The starting design is a 67-residue, three-helix minibinder modelled against an SHSP domain-containing protein from Caldiarchaeum subterraneum.

Target: MSAGVDWDEFFKMIRADVESRLREAFDQLGAGFEPFIRGEGVHYTYVGDRLYAVFEVAGCPRDKIELTAQENQIMVSAELVSPPSPEFSRLYPFTRGKGVHRVLRLPRAIDPSKVEAKYDSGLLFIRAEIAKPRGVKISVD

Starting binder: SNVIARLMVWVFYQELLDASPLSPEQEEEFEKVYDEIMKSAAKRDYTPEEIYEAFYKLLDKAKELKQ

Modelled complex:
Amino acid sequence: MSAGVDWDEFFKMIRADVESRLREAFDQLGAGFEPFIRGEGVHYTYVGDRLYAVFEVAGCPRDKIELTAQENQIMVSAELVSPPSPEFSRLYPFTRGKGVHRVLRLPRAIDPSKVEAKYDSGLLFIRAEIAKPRGVKISVD
Amino acid sequence: SNVIARLMVWVFYQELLDASPLSPEQEEEFEKVYDEIMKSAAKRDYTPEEIYEAFYKLLDKAKELKQ
């Protein structure tokens, strides 16, 4: 009946402490910070009125990555690099079919015209602004 | 893996850059520090202490450049 140390749980606690410390650092800058949300091949957070996301696109050349943004979703489609030789076509990742195809559904709408993307070493980094309400004054006759 | 650490560092860098009114020459100096950290983070898993060190290195550089 000993309460042994679960090293995986211990490392999770350290990561939560890092996120808490990050929030404290952003508070010094006057920016709100929300916990990271981890998904399958995509991770994101909100800071103030901005969305920050990363898509894992390892094995996909930059020129084969397509990014589409809408108010409530971001879609990434990316093709794998060709195998180095025919004998590799039967190996992971070349057996995965179409490459990366991910849809990130957004709980808060973004402005699709204000989305920036940067590729770096197998990651596609995305920054977007949260949509501001738009209104048109309607005359009452 | 190193994905979350790289996202954290990138987010912190972007928010610092927005909050720090730097000249183009100062932004280049700031970016060099960021690029060094990101190259390192892309090659291995950062520990929590290394992530903290990266945050403080970026914060200290931004404060230095604003003087």

The binder's helix 1 lies across the target's strands, with V3, L7 and W10 against a surface that includes target H43, Y52, V54 and F125. Further along, binder E15 and D18 pair with target R50 and R127. Binder M8, F12 and helix 3 lean on a helical stretch of the target around L22, while helix 2 adds little.

All structures and binding effects here are model predictions, so experiments might show something different. Each mutant is built from, and compared with, the incumbent, the best design up to that point.

## Mutant 1

Assuming the binder acquires I4Y+L16F+A42Q, the complex is predicted to be less stable. On helix 1, Y4 trades isoleucine's contacts with target R38 and H43 for target F36, while F16 stays on target L29. On helix 2, Q42 gains hydrogen bonds to target D120 and S121. The pose shifts, and these gains apparently fail to pay for the rearrangement.

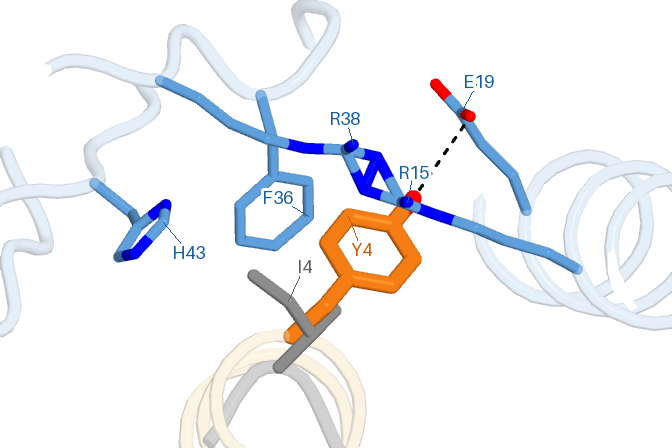
I4Y near target F36, R38 and H43, with the old side chain gray, the new one orange and target residues blue. Each close-up shows one of several predicted models, with close polar atoms joined by dashes; the text follows the consensus of the predictions, so the two can differ.

## Mutant 2

R6L+Q14N weakens predicted binding. Binder R6 hydrogen-bonds to the backbone of target D120 and S121; leucine has no side-chain donor and settles on target F125. The shorter N14 keeps its hydrogen bond to target R127, but binder D18 loses its salt bridge there as the pose moves. The lost polar contacts are a plausible cause.

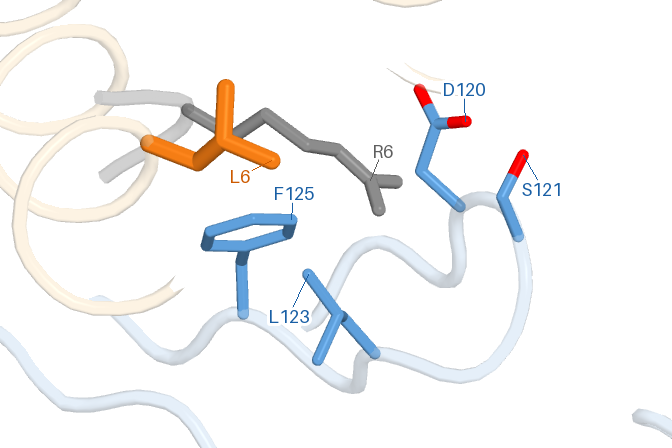
R6L beside target D120, S121, L123 and F125.

## Mutant 3

Given L7F+V11L+E15R, the model expects greatly diminished binding. It cannot place the binder reliably, so only the old contacts guide us. Binder L7 sits against target F36, H43 and V54, and V11 against target F26 and Y52, where larger side chains may not fit. E15R also puts a positive charge where glutamate paired with target R50.

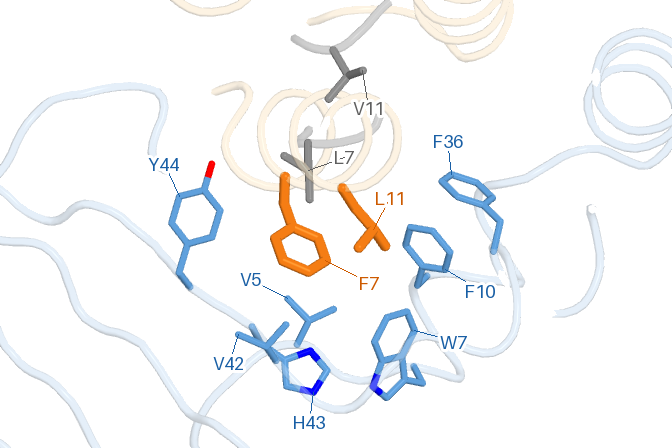
L7F and V11L with target residues including F10, F36 and H43.

## Mutant 4

Built from the incumbent, the I4E+M38Q+T47S variant is the stronger binder in the prediction. E4 keeps isoleucine's neighbours but now forms a salt bridge with target R38 and a hydrogen bond to target H43, so an acid seems well matched to this spot. Q38 on helix 2 retains target F125 and adds target D120, while loop position 47 stays off the interface.

The pose also shifts, letting binder R6 pair with target D120 and binder Y34 reach target K118. E4 is the tempting explanation, though it is not tested alone. All three substitutions carry forward in the new incumbent.

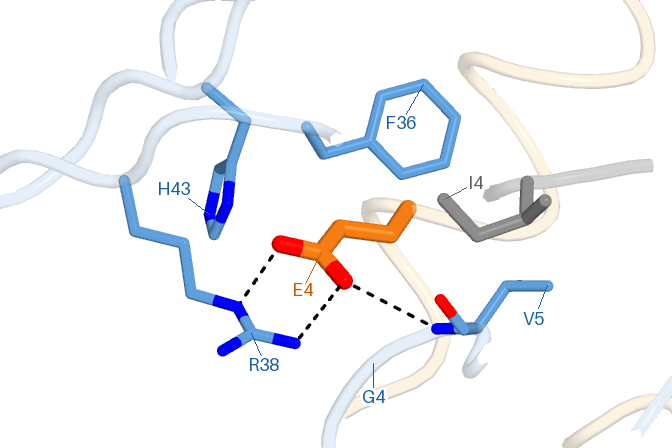
I4E beside target F36, R38 and H43.

## Mutant 5

Grafting V3Q+Y34T onto the incumbent greatly loosens its predicted grip. Q3 gains a hydrogen bond to target E56 but gives up valine's hydrophobic contacts with target V54 and L123, and the small T34 no longer reaches target K118. Binder W10 and Q14 also lose their hydrogen bonds to target I126 and R127, so the damage seems to spread along helix 1.

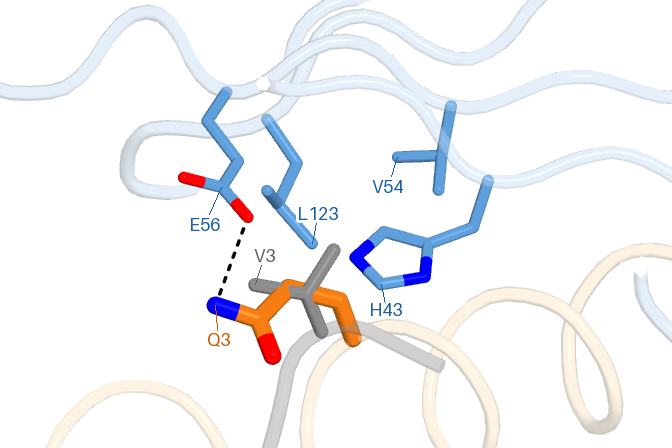
V3Q among target H43, V54, E56 and L123.

## Mutant 6

D18R+F55M is probably indistinguishable from the incumbent in predicted binding. R18 gives up salt bridges to target R50 and R127 and brings like charge near the former. On helix 3, M55 only grazes target L22, where phenylalanine rested on target L22 and A25. The contacts do not explain why this costs so little, and the incumbent stays.

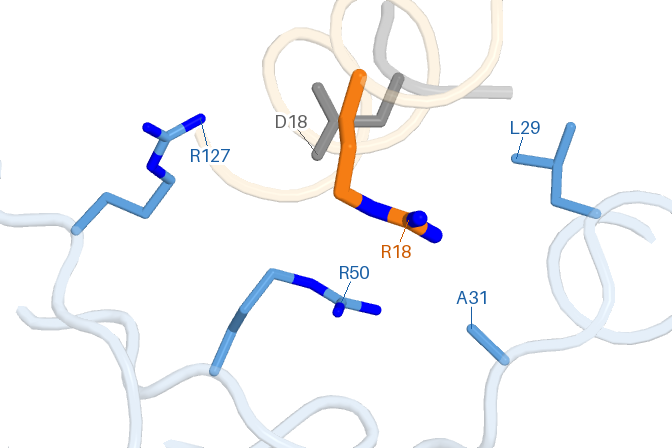
D18R near target R50 and R127.

## Mutant 7

With E15D+Y34K, the complex is expected to be much less stable. No reliable pose emerges. Aspartate keeps the charge but is a methylene shorter, and may not reproduce glutamate's salt bridge to target R50 and hydrogen bond to target Y52. K34, however, could also be repelled by target K118, which the tyrosine lay against.

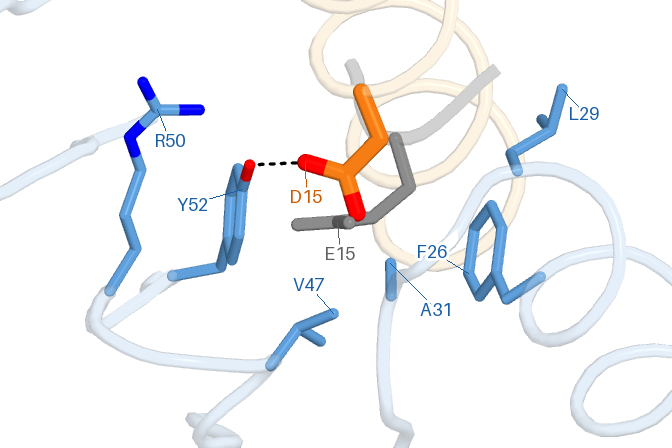
E15D with target V47, R50 and Y52.

## Mutant 8

E15N+L16P sharply weakens predicted binding, and the binder's placement is uncertain. Asparagine lacks the charge to pair with target R50. Binder L16 has no steady target contact in the incumbent, but proline removes a backbone hydrogen-bond donor and could distort helix 1.

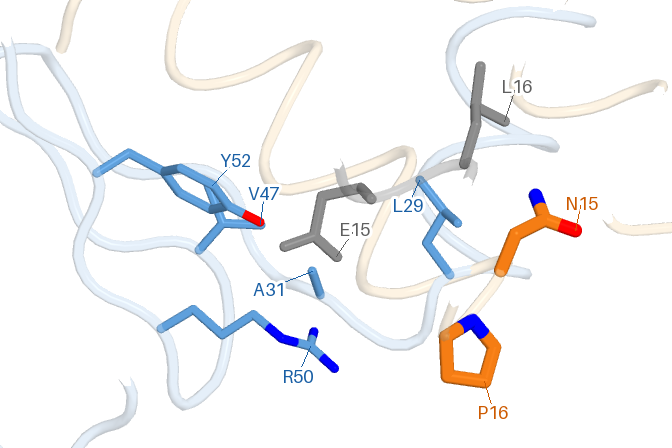
E15N and L16P laid onto the incumbent's pose, near target L29, R50 and Y52.

## Mutant 9

Given E15S+I51M, the model expects much poorer binding. In the shifted pose, S15 merely brushes target F26, V47 and Y52, with neither the salt bridge nor the hydrogen bond. Binder position 51 on helix 3 makes no steady target contact before or after, so losing the glutamate is the likelier cause.

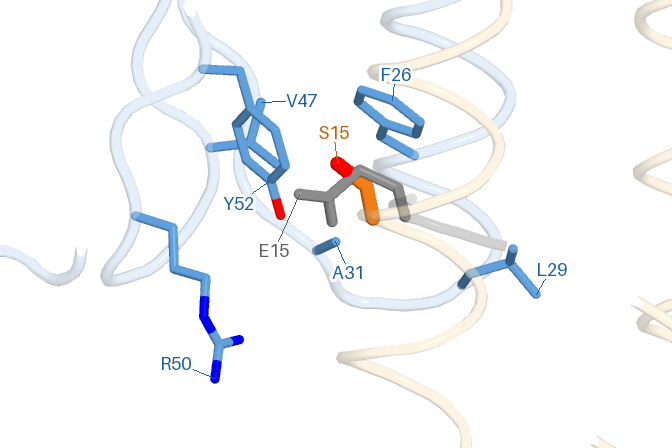
E15S with target F26, V47, R50 and Y52.

## Mutant 10

The L7P+L16I variant is predicted to be a far weaker binder than the incumbent. The model finds no dependable pose. Binder L7 nestles among target F36, H43, Y52, A53 and V54, and proline would both shrink that hydrophobic contact and strain helix 1. The conservative substitution at position 16, which is off the interface here, is a less likely culprit.

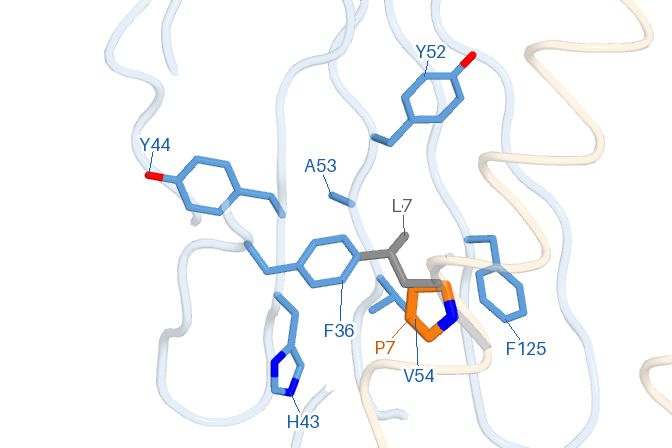
L7P laid onto the incumbent's pose, among target F36, H43, Y52 and V54.

## Mutant 11

Grafting on S1A+F12M+L59F loosens the modelled grip. Replacing the ring at binder position 12 with methionine moves its contact from target F26 to target L22. F59 on helix 3 newly reaches target F11 and R15, and position 1 stays clear. The pose shifts and binder E4 leaves target F36, so the new contacts may come at the expense of helix 1's seating.

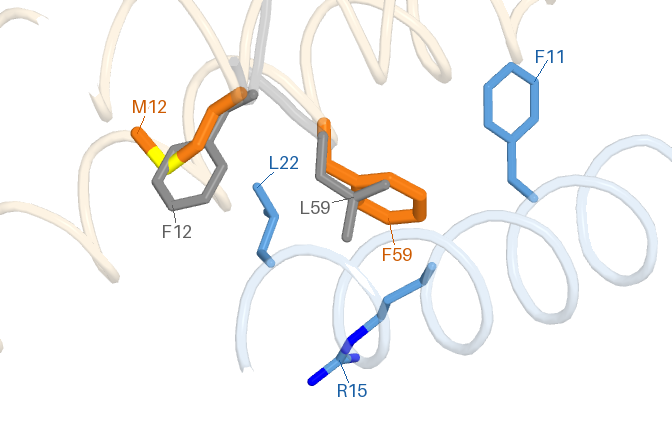
F12M and L59F near target F11, R15 and L22, with the old binder laid onto the new pose.

## Mutant 12

W10F+Q14M probably binds more tightly than the incumbent, according to the model. Binder F10 keeps tryptophan's contacts with target Y52, K118, F125, I126 and R127, losing the hydrogen bond to the I126 backbone. M14 likewise gives up a hydrogen bond to target R127 but still lies on it and target Y52, and adds target E116.

As the pose adjusts, binder E4 and M8 reach target F33, and binder L7 reaches target F125. My inference is that better packing outweighs the lost hydrogen bonds, though neither substitution can be credited separately. Both pass into the new incumbent.

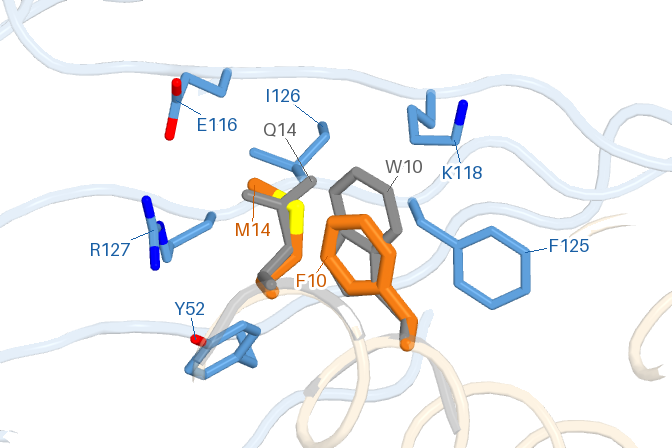
W10F and Q14M against target Y52, E116, F125 and R127, with the old binder laid onto the new pose.

## Mutant 13

Assuming the binder acquires E4Q+R6K+E15D, the predicted complex is far less stable. These conservative-looking substitutions leave no reliable pose. Q4 cannot form a salt bridge with target R38, and K6 lacks the guanidinium that engages target D120 and S121. D15 shortens a side chain that now pairs with target R21, R50 and R127. Any of these could be responsible.

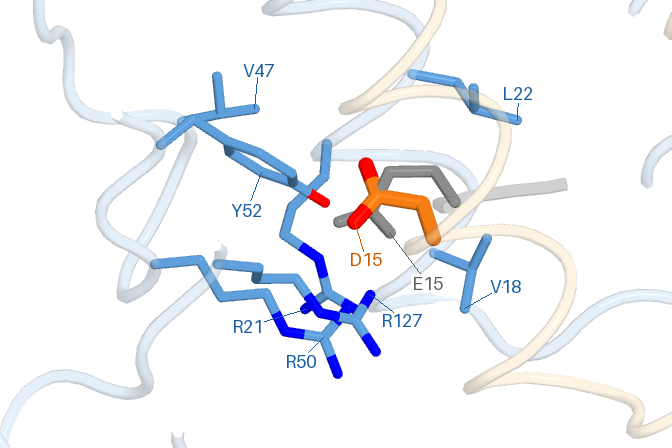
E15D laid onto the incumbent's pose, near target R21, R50, Y52 and R127.

## Mutant 14

V11T+E15H+D18F greatly weakens computed binding, again without a trustworthy pose. Threonine introduces a hydroxyl where valine rests on target Y52, and the other substitutions remove both acids facing target R50 and R127. Since mutant 6 tolerated the loss of binder D18, I suspect position 15 more.

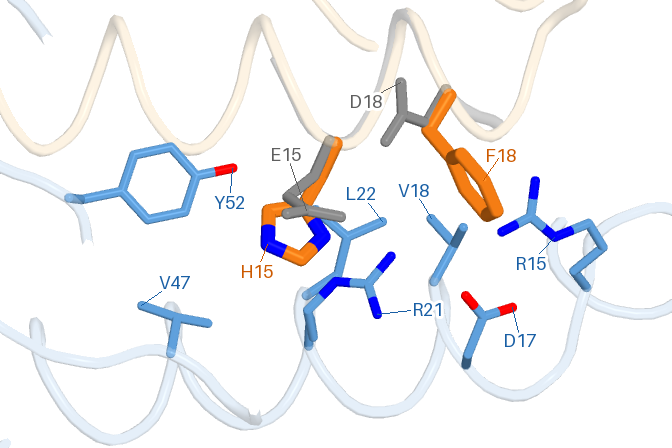
E15H and D18F laid onto the incumbent's pose, near target V18, R21, L22 and Y52.

## Mutant 15

Given L7V+V11A, the model expects diminished binding. V7 keeps target F36, V54 and F125 but loses target Y52 and A53. A11 still touches target Y52 and picks up target F26 as the pose shifts. The smaller side chains probably fill this hydrophobic surface less well.

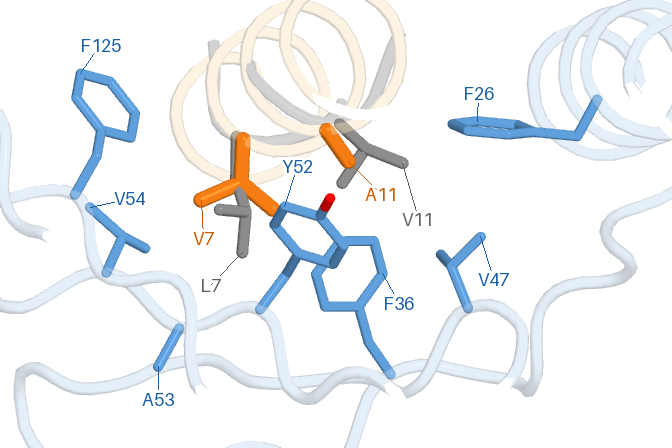
L7V and V11A near target F36, Y52, V54 and F125, with the old binder laid onto the new pose.

## Mutant 16

Built from the incumbent, V3I+A5V+V11Q is much the weaker binder in the prediction. I3 exchanges target V54 for E56, and position 5 remains marginal. Q11 hydrogen-bonds to the backbone of target G32 but places a polar amide against target F26 and Y52. The pose moves and binder M14 loses target Y52, suggesting that the larger side chains unseat helix 1.

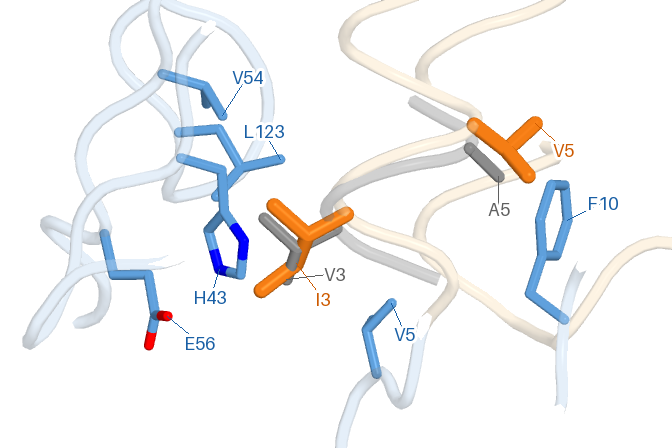
V3I and A5V with target F10, H43, V54, E56 and L123, with the old binder laid onto the new pose.

## Mutant 17

Grafting E4I+R6F onto the incumbent greatly loosens its expected grip. The model cannot settle on a pose. Neither hydrophobic replacement can keep the salt bridges from binder E4 to target R38 and binder R6 to target D120, which probably help fix the start of helix 1.

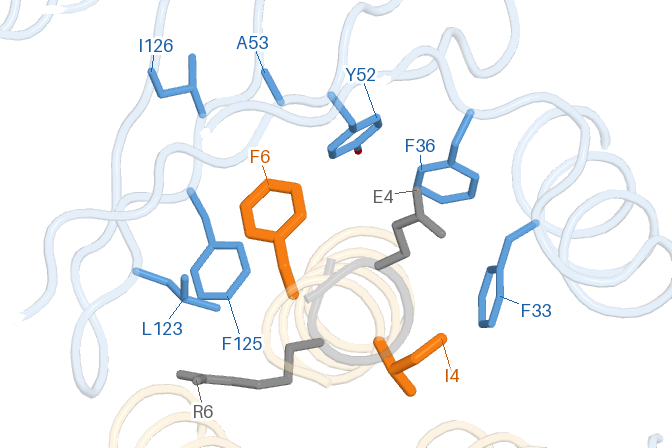
E4I and R6F laid onto the incumbent's pose, near target F33, F36, L123 and F125.

## The resulting design

The best design is mutant 12, which carries I4E+W10F+Q14M+M38Q+T47S. It is predicted to bind better than the start, and its interface is modelled with confidence.

Final binder: SNVEARLMVFVFYMELLDASPLSPEQEEEFEKVYDEIQKSAAKRDYSPEEIYEAFYKLLDKAKELKQ

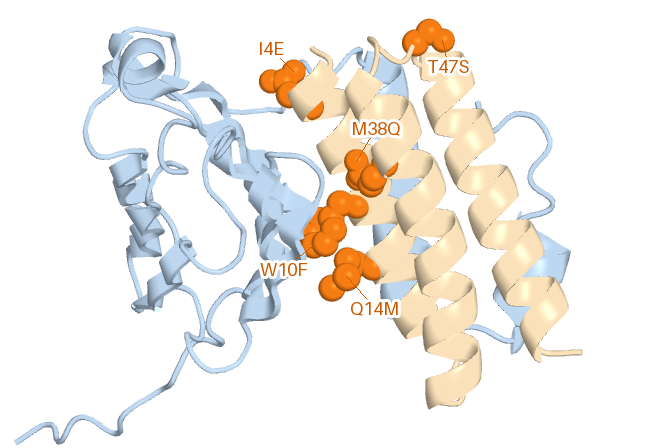
The whole final complex, with the target pale blue, the binder pale orange and side chains that differ from the start as orange spheres.

## What this target wants

The predictions favor a helix with a closely fitted hydrophobic face, held at both ends by charge. On the binder, that means valine at 3 and 11, leucine at 7, and phenylalanine at 10 together with methionine at 14, covering the target surface around F36, Y52, V54, L123 and F125. Binder F12 and helix 3 add contacts around target F26 and L29.

At one end, the model favors binder E4 facing target R38 and H43, and binder R6 facing target D120 and S121. At the other, it favors binder E15 against target Y52 and the neighbouring arginines. Every mutant that replaces this glutamate fares far worse, even with aspartate, whereas binder D18 appears more negotiable.

The predictions argue against proline in helix 1, resizing positions 7 and 11, polar side chains at 3 and 11, and trading the charges at 4, 6 and 15 for hydrophobic bulk or near look-alikes. Because substitutions always come in groups, these preferences for individual positions remain inferences.